Scientist: The target is a DUF5659 domain-containing protein from a Candidatus Kaiserbacteria bacterium: MTTDLTIKDIYFCSALLTMGAELDSVDRRDPQHIRFKFKGGDELKEIESEWINGTLTGSLSDYAESIRKIKSLIHARE

The starting binder is a nanobody, numbered sequentially along its chain: QVQLVESGGGLVQAGGSLRLSCVVSGSSIDDYMVGWYRQAPGKQRELVAAIIGGRFNSYVDSVKGRFTISKDNAKKTVYLQMNSLKPEDTADYFCNLHDPLDDSINVWGQGTQVTVSS

Co-folded model of the target and the binder:
Amino acid sequence: MTTDLTIKDIYFCSALLTMGAELDSVDRRDPQHIRFKFKGGDELKEIESEWINGTLTGSLSDYAESIRKIKSLIHARE
Amino acid sequence: QVQLVESGGGLVQAGGSLRLSCVVSGSSIDDYMVGWYRQAPGKQRELVAAIIGGRFNSYVDSVKGRFTISKDNAKKTVYLQMNSLKPEDTADYFCNLHDPLDDSINVWGQGTQVTVSS
């Protein structure tokens, strides 16, 4: 299952990477609304629930790497 | 005109607890990364914990299980609850607000001293 995210959801995209979710693709058809699509089904639903409830917890160093990766993908031309 | 004011530091014996507060004016804490850093004398300032986008609570390994980051949006305040304090936690603690997407947004507080005696 693919989670469709806008550019304003960068923190959530980075949290998904930090929790081990696998990025499927990046949709750049609307450059103001870049979308990150993730592989997975039920694992993504659990992470999203913890995110919404403010209970998601993870490694700060892993999150720092995830943010850098997402920023690089936003600025990449592929 | 974002300003950060820390408070709650002090002297405490090892094993004790303190709660630090960081009051954020001029901005929403849910739009940024708000983090606690610490700096011991002669050492580099290091990131300890952060709440990202108001929803993701992150810690370095050395404080995990002992420190808890939290927020109160009504008071525009980010907290660091520090339990089971050790002498090596002695440092100046600084609050930071930054946007990982916009390097021009990076604001620091003045710091609050935490001293843990044995």

What is the site like?

Colleague: It combines helical target residues, including I10, Y11, W51, Y63, I67 and K71, with a strand running from L56 to S59. Every structure and outcome here is computed, and none is measured. Each step is compared with the template, the best design so far. That is initially the starting nanobody, which has no reliable predicted placement on the target.

Scientist: Should D31Y+Y32L+P100Y be considered a gain-of-binding variant?

Colleague: No, it is predicted to lose binding. CDR1 trades an acid and a ring for a ring and a leucine, while CDR3 gives up a rigid proline. Neither version docks convincingly, so contacts cannot explain the loss.

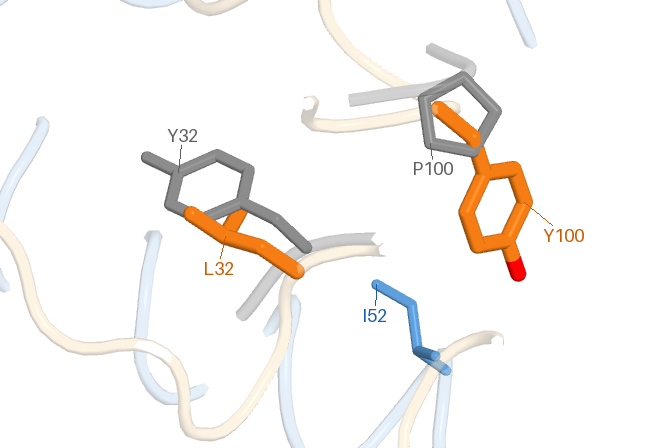
Binder P100Y and Y32L near target I52, the old binder laid onto the new pose, with old side chains gray, new ones orange and target residues blue. Each close-up shows one of several predicted models, with close polar atoms joined by dashes; the text goes by what most predictions agree on, which may be fewer bonds.

Scientist: Is binding preserved, improved or reduced following S58N+P100E?

Colleague: Reduced, by prediction. CDR2 receives an amide and CDR3 a negative charge, but the binder still has no settled position from which to judge them.

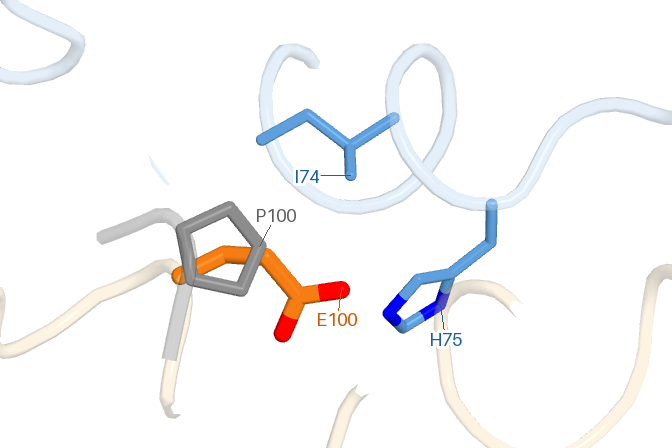
Binder P100E with target I74 and H75, the old binder laid onto the new pose.

Scientist: Gain, loss or no change from Y32K+G53S+R55Y?

Colleague: A predicted loss. In effect, a positive charge moves from CDR2 to CDR1 and a tyrosine goes the other way, while a flexible glycine disappears. No dependable interface emerges.

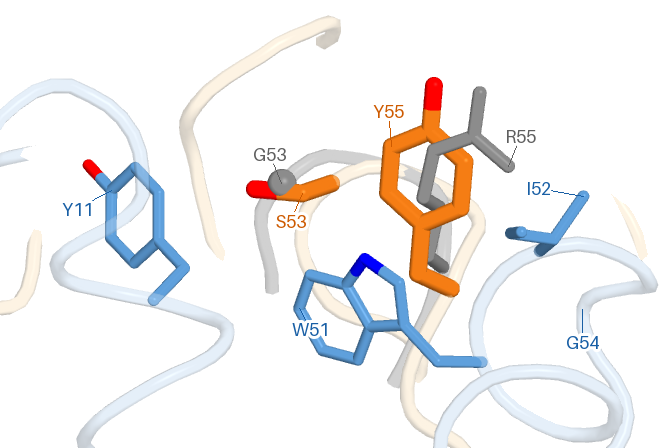
Binder R55Y and G53S with target Y11, W51, I52 and G54.

Scientist: Is it true that Y32K+D99V+D103Y would leave binding unaffected?

Colleague: No, computed binding drops. Removing acids from CDR3 and adding lysine to CDR1 makes the binder less negative, but its placement remains uncertain.

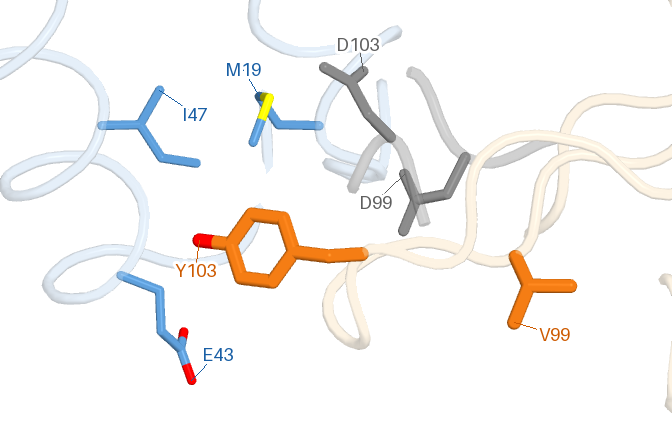
Binder D103Y and D99V with target M19, E43 and I47, the old binder laid onto the new pose.

Scientist: Is A50P+S58F+L101F likely to hurt the interaction?

Colleague: Yes, it is predicted to. CDR2 and CDR3 each gain an aromatic ring, and proline removes a backbone hydrogen-bond donor in CDR2. With no trustworthy contacts, the cause stays open.

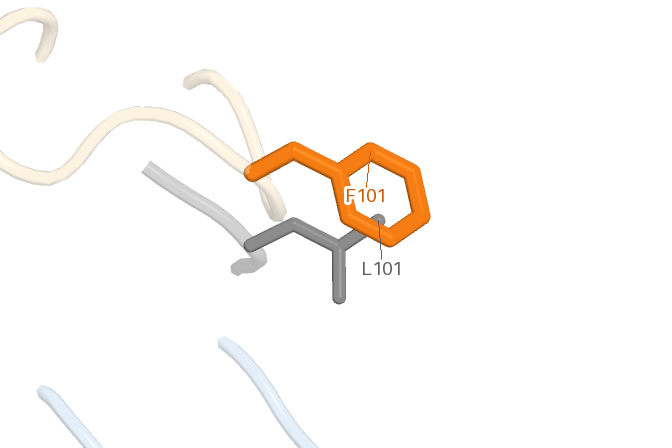
Binder L101F, the old binder laid onto the new pose, with no target residue close enough to draw.

Scientist: Does I52V+S58I+L101F count as a gain-of-binding variant?

Colleague: Yes, the predicted gain is large, and a well-defined complex appears. In CDR2, V52 rests against target Y11 and Y63, and I58 against target G58 and Y63. In CDR3, F101 nestles among target I10, Y11, I67, I70 and K71. These largely nonpolar surfaces plausibly suit hydrophobic side chains. L101F also appears in the previous step, so it is no guarantee by itself. All three substitutions enter the template.

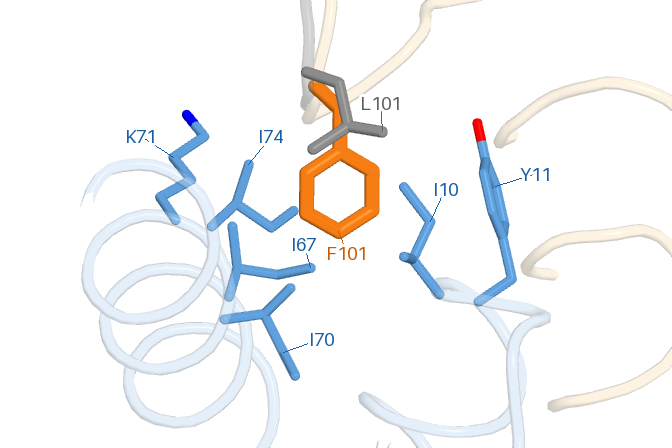
Binder L101F with target I10, Y11, I67, I70, K71 and I74.

Scientist: Does Y32E+G53S+I58T preserve, improve or reduce binding?

Colleague: It greatly reduces predicted binding, and the docking becomes unreliable. Binder Y32 and G53 only graze target Y11 in the template, whereas I58 leans on target G58 and Y63. A smaller, more polar threonine may cover that patch poorly, though the other substitutions could also contribute.

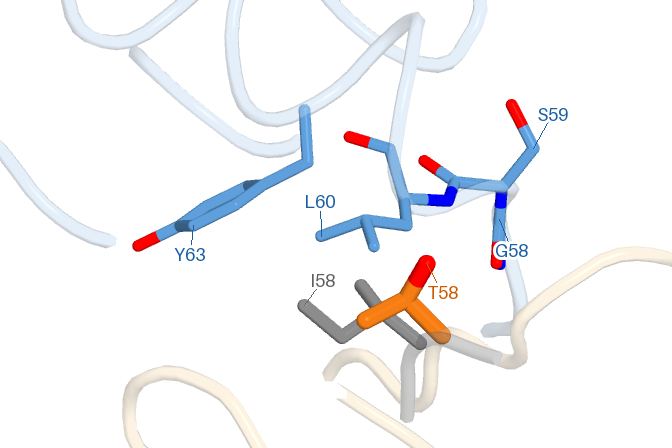
Binder I58T with target G58, S59, L60 and Y63, the variant laid onto the earlier pose.

Scientist: Gain, loss or no change from D31S+Y59V?

Colleague: A loss, as modelled. Binder position 31 skims target Y11 either way. Binder Y59, however, lies against target T57 and pairs its backbone with target G58 and L60, while valine keeps only glancing contacts. Binder N57 picks up T57, but I58 loses target G58. Although valine has the same backbone groups, tyrosine may hold them in better position.

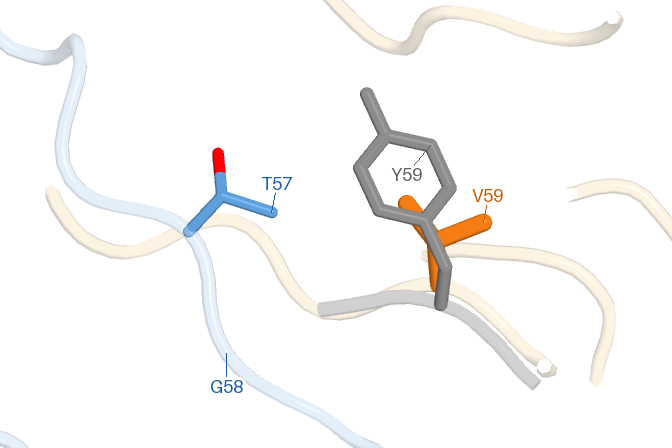
Binder Y59V with target T57 and G58.

Scientist: Would D31E+R55I+N57S leave binding unaffected?

Colleague: No, predicted binding falls sharply, and no clear arrangement survives. In the template, binder D31 is peripheral, but R55 lies along target W51 and hydrogen-bonds to the backbone of target I52, which an isoleucine side chain cannot do. Binder N57 pairs with target L56 and G58 through its backbone, as serine could in principle, so R55I is the likelier suspect.

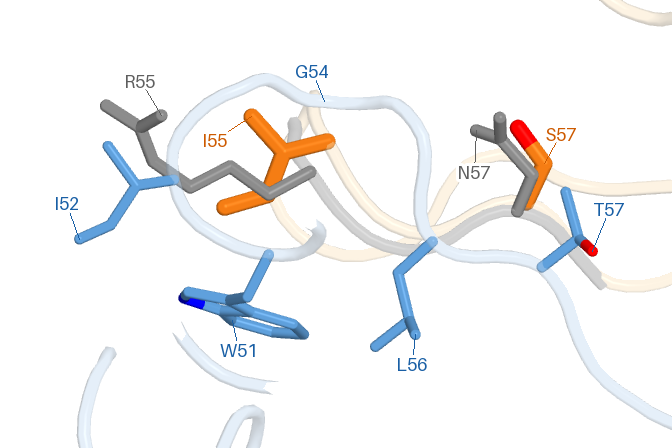
Binder R55I and N57S with target W51, I52, G54, L56 and T57.

Scientist: Is G53A+F56L likely to hurt?

Colleague: No, it is expected to help. Alanine's methyl group turns a faint contact with target Y11 into real packing. Leucine at binder 56 keeps target A15, W51, L56, T57 and Y63, while giving up phenylalanine's contacts with T18, M19 and G58. Binder R55 also gains a hydrogen bond to the target W51 backbone. Less bulk may let CDR2 sit more snugly, but the two effects cannot be separated. Both substitutions join the template.

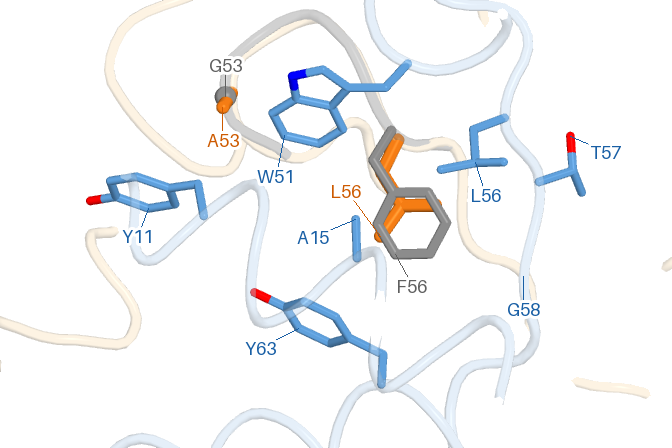
Binder F56L and G53A with target Y11, A15, W51, L56, T57, G58 and Y63.

Scientist: Should R55V+I58W+F101L be considered a gain-of-binding variant?

Colleague: No, it suffers a large predicted loss, and the binder docks differently. V55 meets target K69 and L73 instead of W51 and I52. W58 leaves target G58 and Y63 to hydrogen-bond with E78, and L101 shifts to target R68, K71, S72 and H75. Altering several anchors together seems to undo the fit, and the new contacts do not compensate.

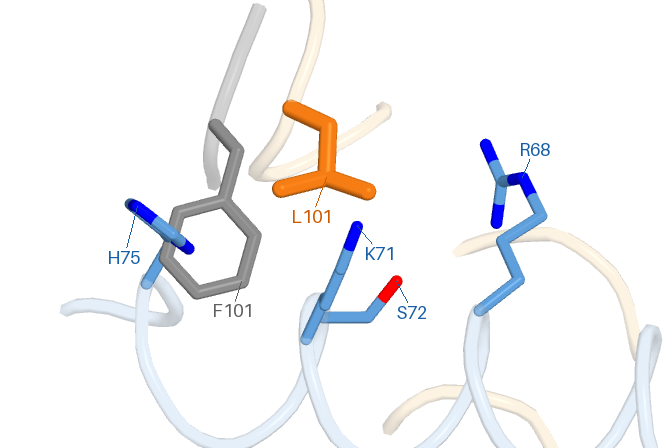
Binder F101L with target R68, K71, S72 and H75, the old binder laid onto the new pose.

Scientist: Is binding preserved, improved or reduced after Y32R+L56T+P100Y?

Colleague: Much reduced in the prediction, with no credible docking left. Binder Y32 has little contact to lose, but threonine puts a hydroxyl into the hydrophobic seat of binder L56. P100 fits against target Y11 and I67, with its backbone hydrogen-bonded to K71, and tyrosine might crowd that spot.

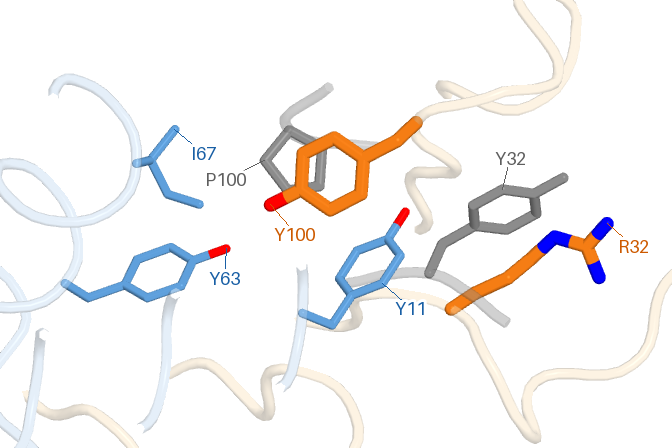
Binder P100Y and Y32R with target Y11, Y63 and I67, the variant laid onto the earlier pose.

Scientist: Gain, loss or no change from Y32G+L56S+F101V?

Colleague: A large computed loss, leaving the placement uncertain. All three side chains shrink. Serine probably cannot replace leucine against target A15, W51 and Y63, nor valine span the target patch from I10 to I70 as phenylalanine does.

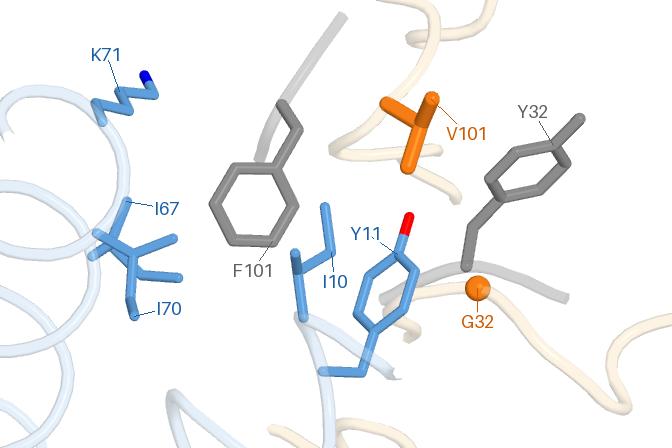
Binder F101V and Y32G with target I10, Y11, I67, I70 and K71, the variant laid onto the earlier pose.

Scientist: Is it true that Y59F+P100L+F101L would leave binding unaffected?

Colleague: No, predicted binding drops steeply, and the complex loses definition. Binder 59, beside the target strand, sheds only a hydroxyl. CDR3 loses both proline's rigidity and phenylalanine's broad ring where it meets target Y11, I67 and K71. That looks more disruptive, though nothing isolates it.

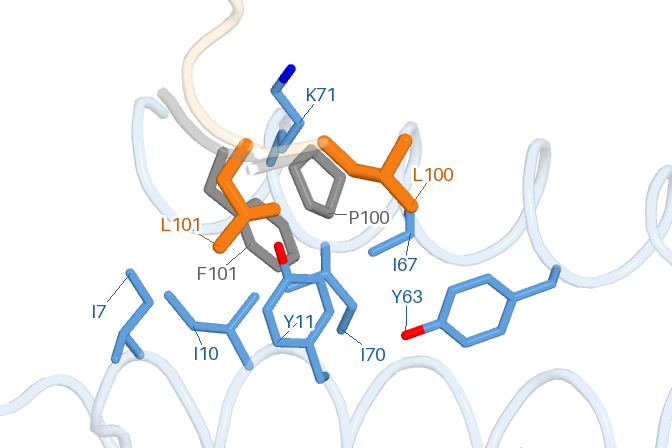
Binder F101L and P100L with target I7, I10, Y11, Y63, I67, I70 and K71.

Scientist: Is V52I+F101L+I105L likely to hurt the interaction?

Colleague: Yes, it is expected to, although the binder stays docked. L101 keeps target I10, Y11 and I67 but no longer reaches I70 or K71. Binder M33 loses target Y63, and P100 loses I67. Binder I52 adds target Y11 and I58 adds L60, apparently without making up the difference. Binder 105 makes no lasting contact either way. The shorter reach of leucine suggests why phenylalanine suits position 101.

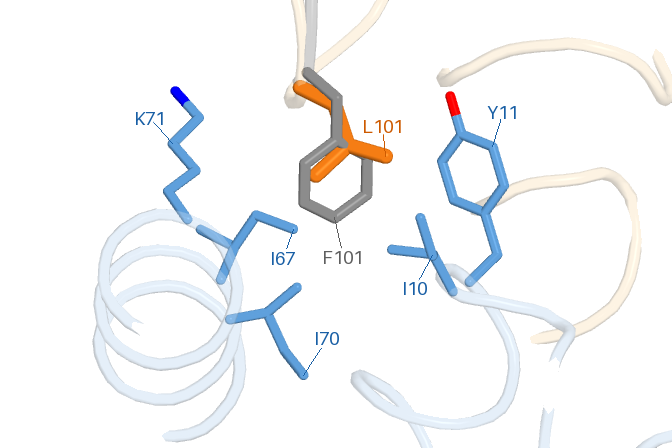
Binder F101L with target I10, Y11, I67, I70 and K71.

Scientist: Is D30N+N57H+P100E a gain-of-binding variant?

Colleague: Yes, it gains predicted binding, and all three join the template. E100 keeps proline's contacts with target Y11, I67 and K71, adding a salt bridge to K71, packing and a hydrogen bond with Y63, and a backbone hydrogen bond to Y11. Binder F101 now reaches target I74. H57 retains the strand pairing and adds a side-chain hydrogen bond to the target L56 backbone, while binder 30 stays out of steady contact.

The credit cannot be divided. P100E is also in a losing variant of the starting design, so its value may depend on an interface that already holds it near those partners.

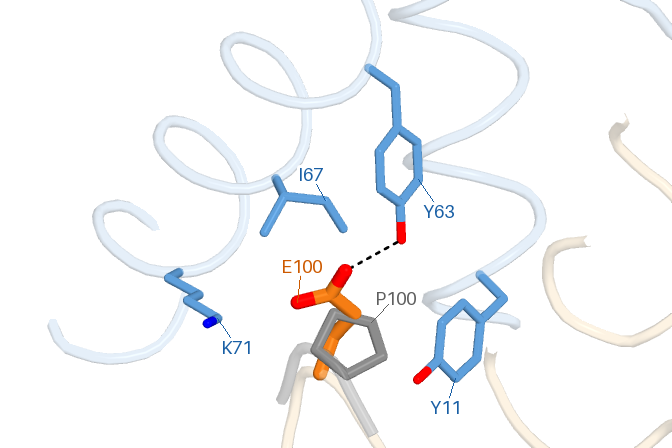
Binder P100E with target Y11, Y63, I67 and K71.

Scientist: Does A53S+H57P+F101Q preserve, improve or reduce binding?

Colleague: It strongly reduces modelled binding, and the binder has no dependable position. Proline lacks the backbone NH with which H57 can pair to the target strand. Serine adds polarity against target Y11 and W51, and glutamine does so in the hydrophobic patch beneath F101. Any of these could matter.

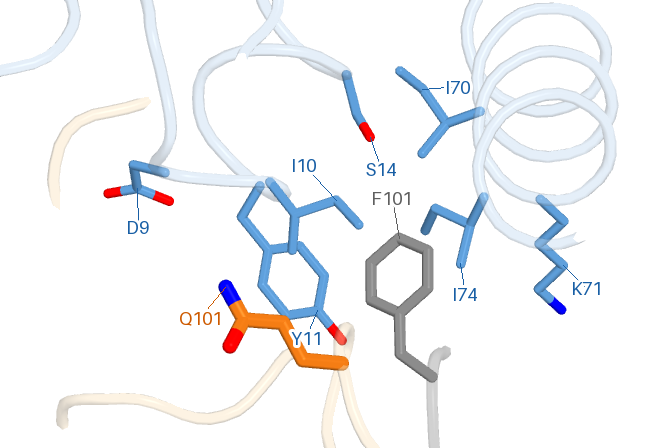
Binder F101Q with target D9, I10, Y11, S14, I70, K71 and I74, the variant laid onto the earlier pose.

Scientist: Gain, loss or no change from D31L+M33Y+R55I?

Colleague: A large predicted loss, with the docking unresolved. Binder D31 is marginal, but tyrosine may be too bulky where flexible M33 meets target Y63. Isoleucine again cannot supply R55's hydrogen bonds to the backbone of target W51 and I52.

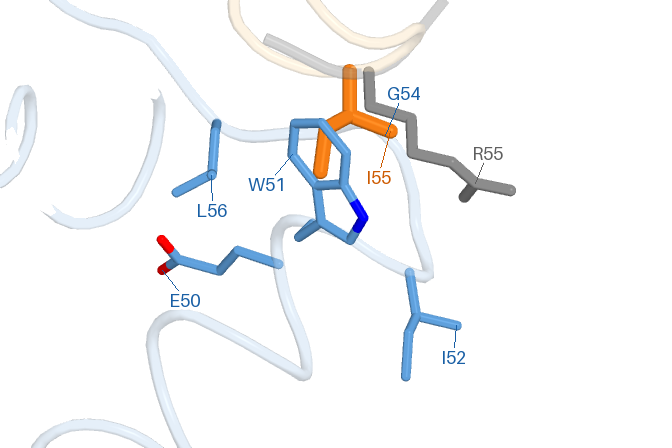
Binder R55I with target E50, W51, I52, G54 and L56, the variant laid onto the earlier pose.

Scientist: Which design is best overall?

Colleague: The template carrying D30N+I52V+G53A+F56L+N57H+S58I+P100E+L101F, which has a confident modelled interface and far better predicted binding than the start: QVQLVESGGGLVQAGGSLRLSCVVSGSSINDYMVGWYRQAPGKQRELVAAIVAGRLHIYVDSVKGRFTISKDNAKKTVYLQMNSLKPEDTADYFCNLHDEFDDSINVWGQGTQVTVSS

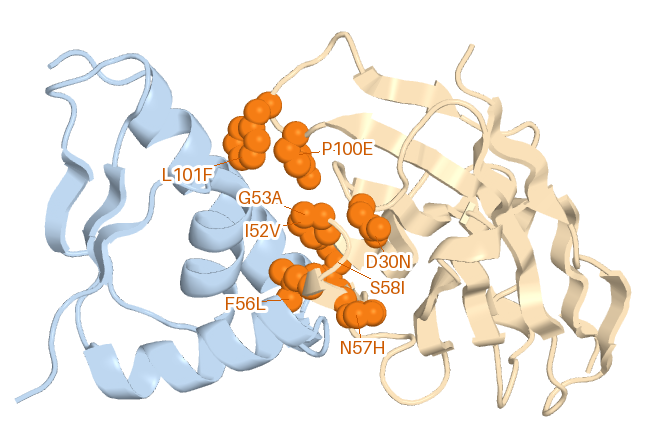
The whole final complex, with the target pale blue, the binder pale orange and side chains that differ from the start as orange spheres.

Scientist: So what does this target want from a binder?

Colleague: The predictions favor a CDR2 that pairs with the target strand through the backbones of H57 and Y59, supported by modestly sized hydrophobic residues. Binder V52, A53, L56 and I58 cover the surface around target Y11, W51 and Y63. Binder M33 also meets Y63, and framework L47 and V60 meet target L60.

In CDR3, they favor an aromatic ring at 101 to span target I10, I67, I70 and I74. Polar groups suit places where they have partners: binder E100 with target K71 and Y63, D99 with target Y11, and R55 with the backbone of target W51 and I52.

They disfavor small or polar residues at binder 56 and 101, proline in the paired strand, and replacing R55 or Y59. Since every step combines substitutions, each of these preferences remains an inference.